Interface edits in a nanobody designed against a DUF3791 protein

The surface covered by this nanobody is a largely helical face of a DUF3791 domain-containing protein from Coriobacteriia, together with the adjoining loops. It mixes exposed hydrophobic side chains with polar and charged ones. All structures and binding effects described here are computed, and none has been measured.

Target sequence: MTERTAREIDFSVFLIHRVAESWRKTPSETFRLLDDANIVSEYIVPFYDVLHTLGEERLVNDITELAKKRGVTL

Starting nanobody: QVQLQESGGGLVQPGGSLRLSCAASGFTIGEHSMYWVRQAPEKGLEWVSTIMKGGGYAYYKDSVKGRFTVSRDNAKNTLYLQMNSLKPEDAAQYYCAAIVPDGDYLIFYRGQGTQVTVSS

Computed backbone of the complex, before any changes:
Amino acid sequence: MTERTAREIDFSVFLIHRVAESWRKTPSETFRLLDDANIVSEYIVPFYDVLHTLGEERLVNDITELAKKRGVTL
Amino acid sequence: QVQLQESGGGLVQPGGSLRLSCAASGFTIGEHSMYWVRQAPEKGLEWVSTIMKGGGYAYYKDSVKGRFTVSRDNAKNTLYLQMNSLKPEDAAQYYCAAIVPDGDYLIFYRGQGTQVTVSS
């Protein structure tokens, strides 16, 4: 149970790292941008159980489009 | 260094109330968004609530909206979850969590959890 909980929480961090690769930014900088736009707090973490079933490329694209919509300059 | 310690769980009757606490050390909770998540036996992790960094704006899973309130006390570096009108469906191990930058990397922290049991 504890190990499973740790793996589920880690998907949010994994996804942020994949977005960072796409944006050619550090994970910390990417996290700051996403968190300031409320994407981590409203989307990535709350919807973990659905997101991990989707394709990574689609997720990265969707997050990027949401970030642009919320004023993040890439 | 970052540690999260949950407490305040227990056995409560349906309709009752509990207040969970999450004492944090190694980082300043007001500078990070904080999360409450829960896990019932044989179920996956379920998001419950978010309190955002800065102004303390909060979001809730639909099934707990109006019954649960997340808050924090920056002076005590402690996160709270006030749970009212508890239902059997709310019984779970409750965890607080944070994503914290460490240099160029990110770390997802959570505590050991505290058990909430609702007798029916």

Residues are numbered sequentially along each chain, not by an antibody scheme. Every edit is to the binder, and each mutant is built on and compared with the baseline, the best design so far.

The S33N edit replaces Ser33 in CDR1, which only grazes target Asp35 and Ser41. This mutant is predicted to bind less avidly than the baseline. It has no reliable bound model, so its contacts are unknown.

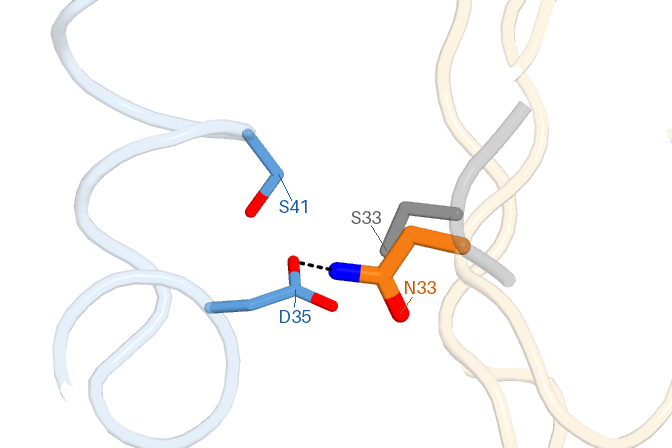
S33N near target Asp35 and Ser41, with the old side chain gray, the new one orange and target residues blue. Only one of the repeated predictions is pictured each time, with dashes for its possible hydrogen bonds; the text goes by what most predictions agree on, which may be fewer bonds.

In Y35F/T50G, binder Tyr35 starts against target Ser41 and Val45, while Thr50 in CDR2 touches that serine and hydrogen-bonds to its backbone. Predicted affinity declines. No dependable pose emerges, and although both edits remove a hydroxyl, their effects cannot be separated.

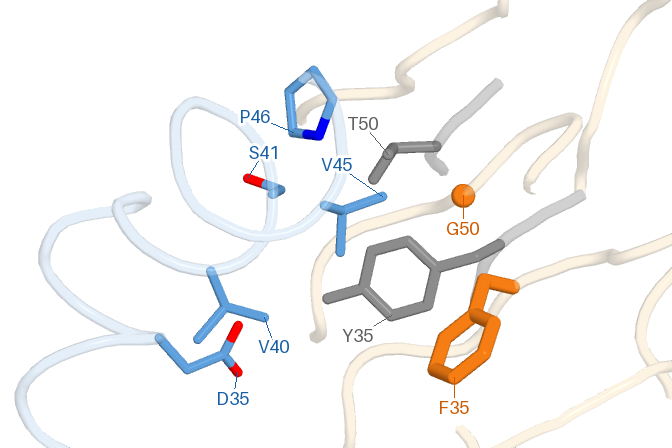
Y35F/T50G with target Asp35, Val40, Ser41, Val45 and Pro46.

T50R alone exchanges the threonine bonded to target Ser41 for a long, positive side chain. This form performs worse than the baseline in the prediction. Its placement is uncertain, but arginine may be unable to reproduce the short hydrogen bond.

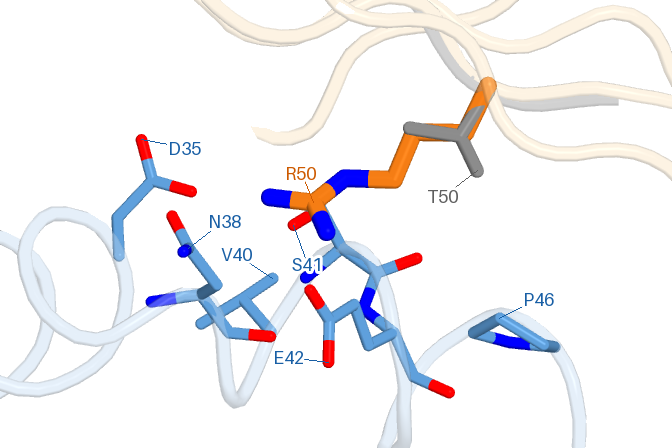
T50R laid onto the baseline pose, near target Asn38, Ser41 and Glu42.

S33K puts a lysine where serine brushes target Asp35 and Ser41. The mutant is a weaker predicted hit than the baseline. It finds no clear pose, and a nearby acid is apparently not enough to reward the charge.

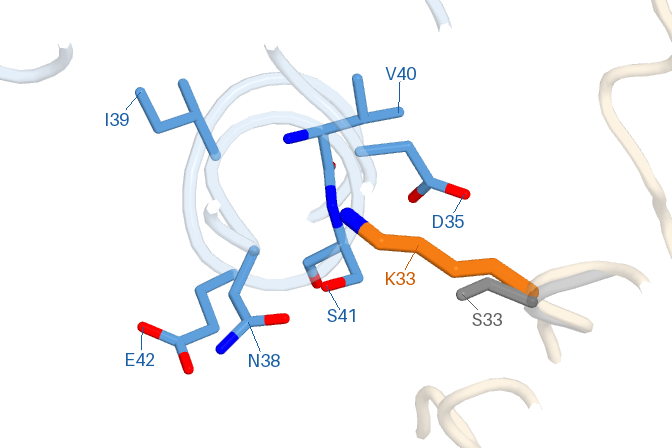
S33K laid onto the baseline pose, near target Asp35, Ser41 and Glu42.

S33H brings an imidazole ring to the same light contact. Binding is expected to diminish. The complex is again poorly defined, and the ring may be too large for the space.

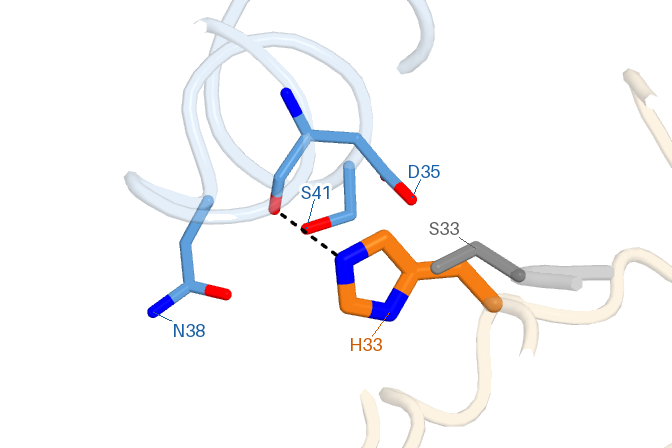
S33H with target Asp35, Asn38 and Ser41.

Y105A/L106T alters CDR3, where the Tyr105 backbone bonds to target Ser28 and Leu106 nestles among target Ile16, His17, Pro27 and Phe31. The mutant is expected to bind less avidly than the baseline. No trustworthy pose results. Losing leucine from a mostly hydrophobic patch is a plausible cause, though that edit is not isolated.

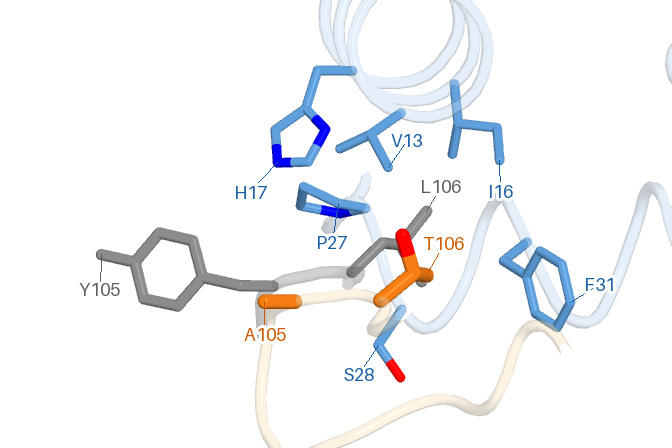
Y105A/L106T with target Ile16, His17, Pro27, Ser28 and Phe31.

Y105D changes only the tyrosine, whose contact with target Ser28 runs through its backbone. Predicted affinity improves, and this mutant becomes the baseline. Asp105 hydrogen-bonds to target His17, and binder Pro101 now touches target Arg32. The carboxylate probably helps by giving this side chain a polar partner that tyrosine lacked.

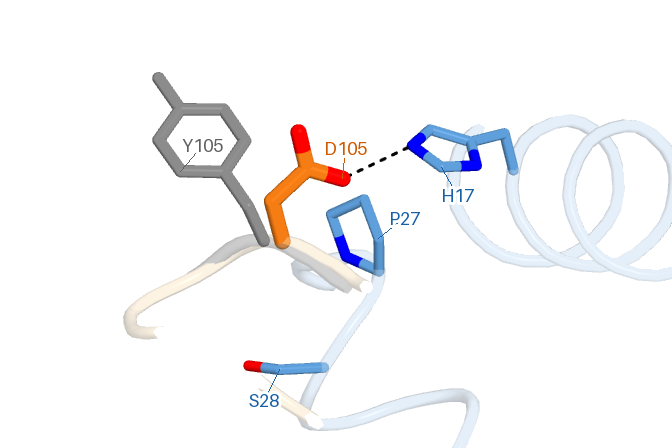
Y105D with target His17, Pro27 and Ser28.

M52N/D105F replaces Met52 in CDR2, which rests on target Asn38, and the aspartate bonded to target His17. This form is predicted to perform far worse than the baseline. Its contacts are unresolved, but phenylalanine cannot keep the histidine bond, which may explain part of the loss.

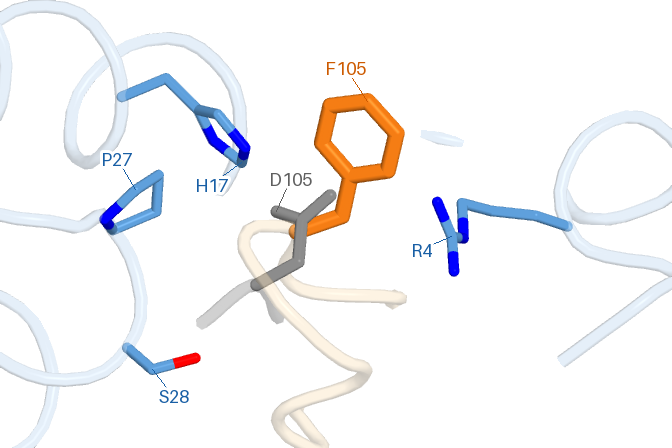
D105F with target Arg4, His17, Pro27 and Ser28.

Y35L/D105P removes the ring lying against target Ser41 and Val45, along with the partner of target His17. The result is a much weaker predicted hit, with no settled pose. Proline may distort CDR3, although either edit could be responsible.

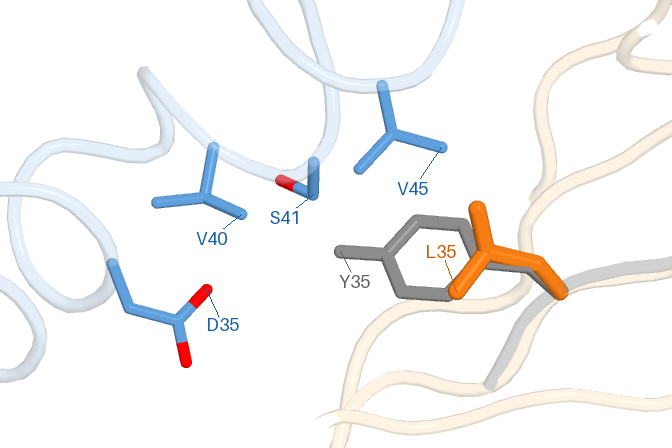
Y35L laid onto the baseline pose, near target Val40, Ser41 and Val45.

S33N is now made alongside Asp105, with the serine still skimming target Asp35 and Ser41. Binding is expected to diminish. No reliable pose appears, and asparagine seems unsuitable in either background.

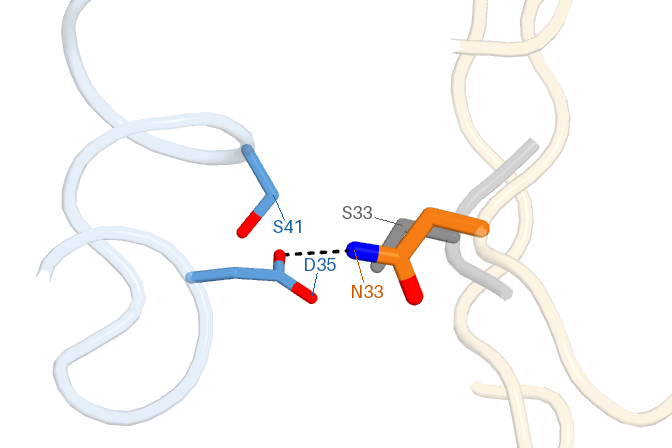
S33N with target Asp35 and Ser41.

Y35F by itself removes just the hydroxyl from the tyrosine touching target Ser41 and Val45. The mutant is predicted to bind far less avidly than the baseline and cannot be placed with confidence. The hydroxyl therefore seems important, although the baseline contacts show no hydrogen bond to the target that would explain why.

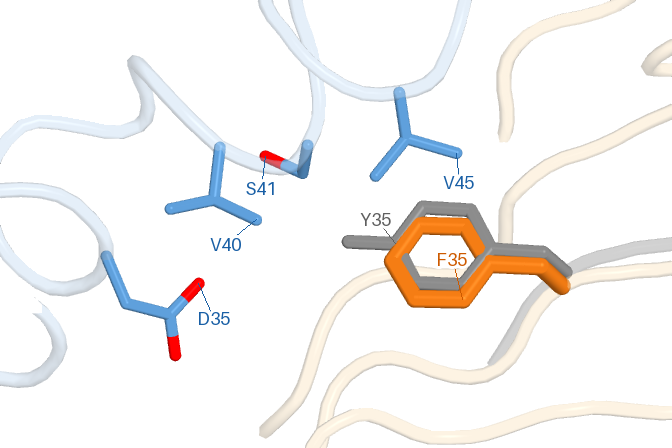
Y35F with target Asp35, Val40, Ser41 and Val45.

S33A likewise strips a hydroxyl, here from the serine beside target Asp35 and Ser41. Computed affinity declines sharply, and the pose is uncertain. Since alanine is smaller than serine, crowding cannot explain every loss at this position, and the hydroxyl itself probably matters.

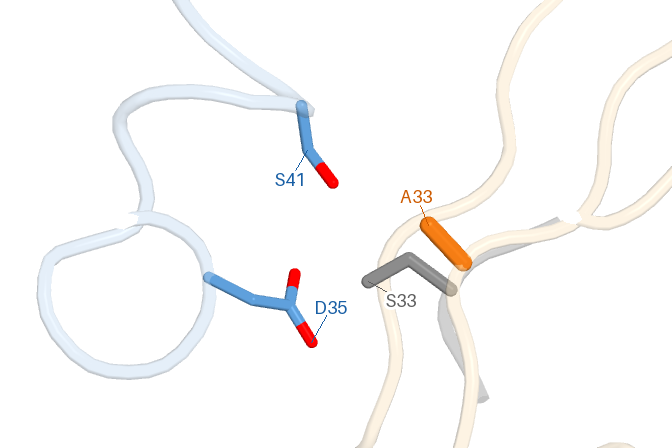
S33A with target Asp35 and Ser41.

Y35Q/Y59F changes the tyrosine on target Ser41 and Val45 together with binder Tyr59, which leans on and hydrogen-bonds to target Glu42. Modelled performance is far worse than the baseline's, without a dependable pose. Given the sensitivity of binder position 35, this says little about Y59F alone.

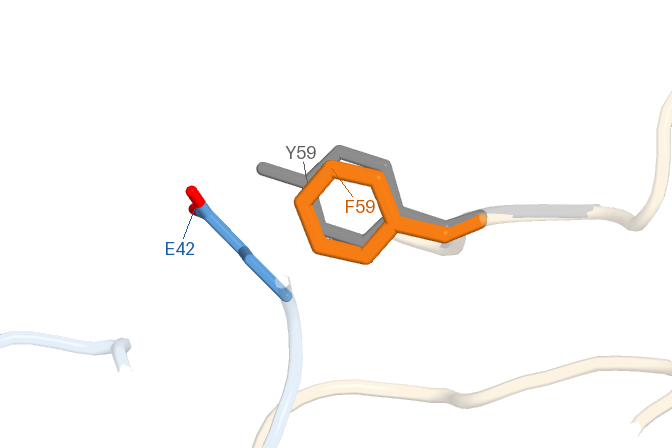
Y59F laid onto the baseline pose, near target Glu42.

T50L/F108Y replaces the threonine bonded to target Ser41 and Phe108 in CDR3, which in this baseline lies against target Asp10. The mutant is a far weaker predicted hit. With no credible bound model, the loss cannot be assigned to either edit.

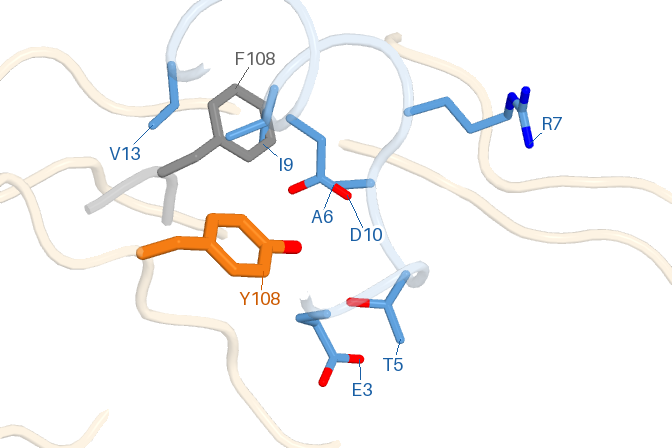
F108Y with target Thr5, Ile9, Asp10 and Val13.

M52H substitutes histidine for the methionine resting on target Asn38. Binding is expected to improve, and the edit joins Y105D in the baseline. His52 keeps that contact, touches target Glu42 and hydrogen-bonds to target Ser41 and Glu42. A ring that both packs and forms hydrogen bonds likely suits this polar patch better than methionine.

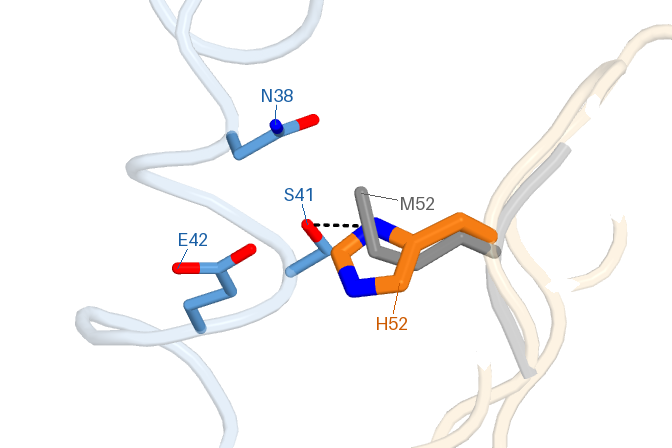
M52H with target Asn38, Ser41 and Glu42.

Y57R/F108V alters Tyr57 in CDR2, which has no steady target contact, and Phe108, now against target Ile9. The mutant is predicted to bind far more avidly than the baseline, and both edits are carried forward. Arg57 forms a salt bridge with target Glu42, and Val108 meets target Thr5.

The pose also shifts. Binder Tyr35 trades target Ser41 for Ile9, and framework residues Val37 and Leu45 reach target Ala6. Binder Thr50 loses its bond to target Ser41, and Leu45 a backbone bond to target Tyr48. Both the charge pair and the reseating may contribute, and neither edit is tested alone.

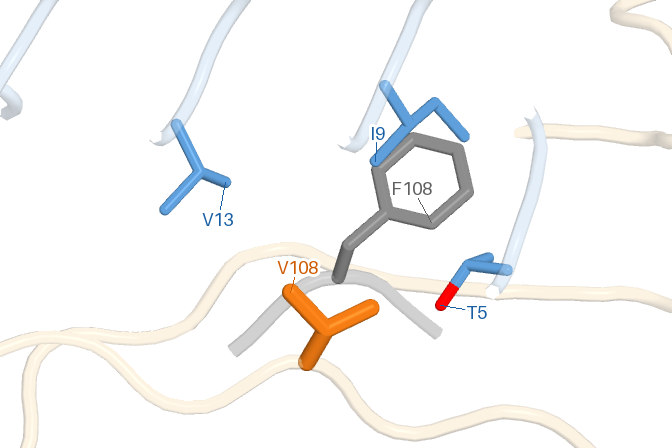
F108V with target Thr5, Ile9 and Val13.

S33T adds a methyl group to Ser33, which in the shifted pose hydrogen-bonds to target Asp35. Predicted affinity holds about steady, and the baseline keeps serine. Thr33 preserves the bond, consistent with a need for the hydroxyl. New salt bridges from binder Glu46 and Lys53 to target Arg7 and Asp35, respectively, bring no evident gain.

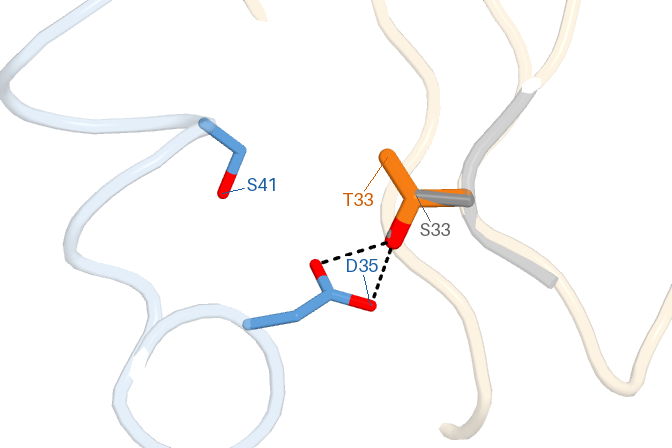
S33T with target Asp35 and Ser41.

H52N/I99F replaces His52, now touching and hydrogen-bonded to target Asp35 and Asn38, and Ile99 in CDR3, seated on target Ile9, Val13 and Phe31. This form is predicted to perform far worse than the baseline. Asn52 bonds to target Ser41, while Phe99 contacts target Ser12, Val13, Phe31 and Val45. Despite some polar gains elsewhere, binder Tyr35, Tyr59 and Asp105 lose target Ile9, Ser41 and His17, respectively. The larger ring may unsettle the interface, but losing histidine could matter as much.

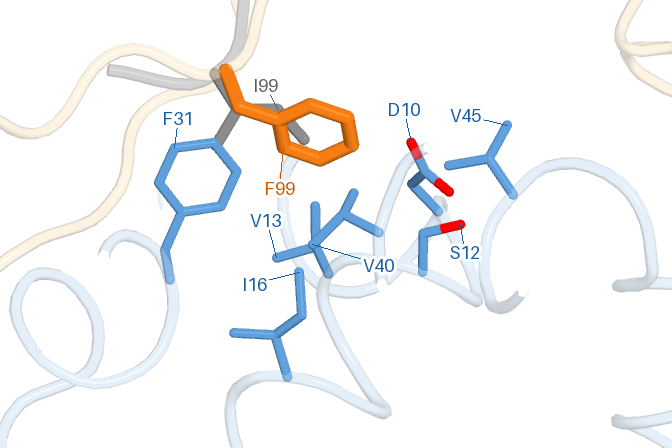
I99F with target Ser12, Val13, Phe31 and Val45.

D104T/D105L changes Asp104, which touches target Thr26 and shares a backbone-to-backbone bond with target Ser28, and Asp105, the partner of target His17. The mutant is a far weaker predicted hit than the baseline. Thr104 retains both contacts, whereas Leu105 merely grazes target Ser28. A salt bridge gained between binder Lys53 and target Asp35 does not compensate. The lost histidine bond is a likely cause, although removing two negative charges may also count.

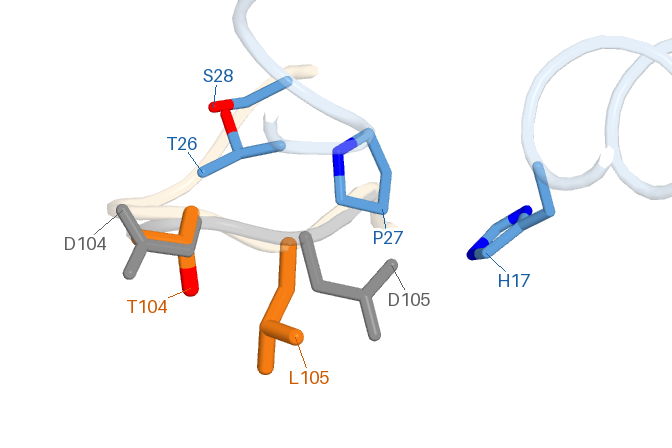
D104T/D105L with target His17, Thr26, Pro27 and Ser28.

The best design overall carries M52H/Y57R/Y105D/F108V. It is predicted to bind far better than the starting nanobody, and its interface is modelled with confidence.

Final sequence: QVQLQESGGGLVQPGGSLRLSCAASGFTIGEHSMYWVRQAPEKGLEWVSTIHKGGGRAYYKDSVKGRFTVSRDNAKNTLYLQMNSLKPEDAAQYYCAAIVPDGDDLIVYRGQGTQVTVSS

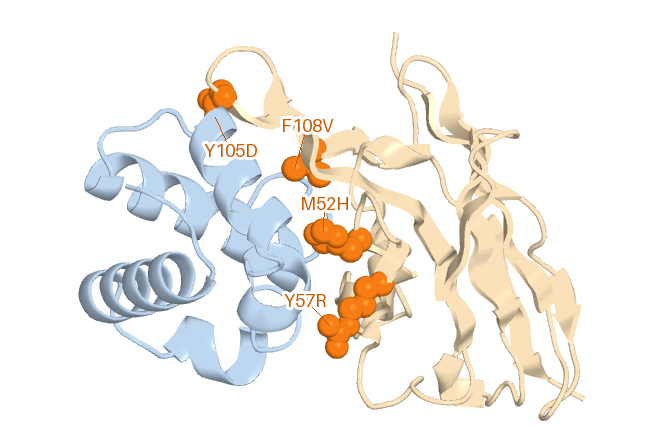
The whole final complex, with the target pale blue, the binder pale orange and side chains that differ from the start as orange spheres.

The predictions favor a binder that pairs hydrophobic packing with well-placed polar groups. Binder Ile99, Pro101 and Leu106 cover the patch around target Phe31, Tyr35 and Trp47 meet target Val45, and the CDR3 backbone bonds to target Ser28. The clearest polar preferences are aspartate at binder position 105, facing target His17, and histidine at 52, beside target Asp35 and Asn38. Arginine at 57, opposite target Glu42, and a compact valine at 108 are favored as a pair.

Binder position 33 does best with a small hydroxyl-bearing residue, serine or threonine, and position 35 with tyrosine, for which even phenylalanine is a poor substitute. The predictions argue against alanine or larger polar residues at 33 and arginine at 50. On the weaker evidence of combined edits, they also discourage other replacements of Thr50, an aromatic ring at 99, a smaller polar residue at 106, and any exchange of Asp105 for a nonpolar side chain.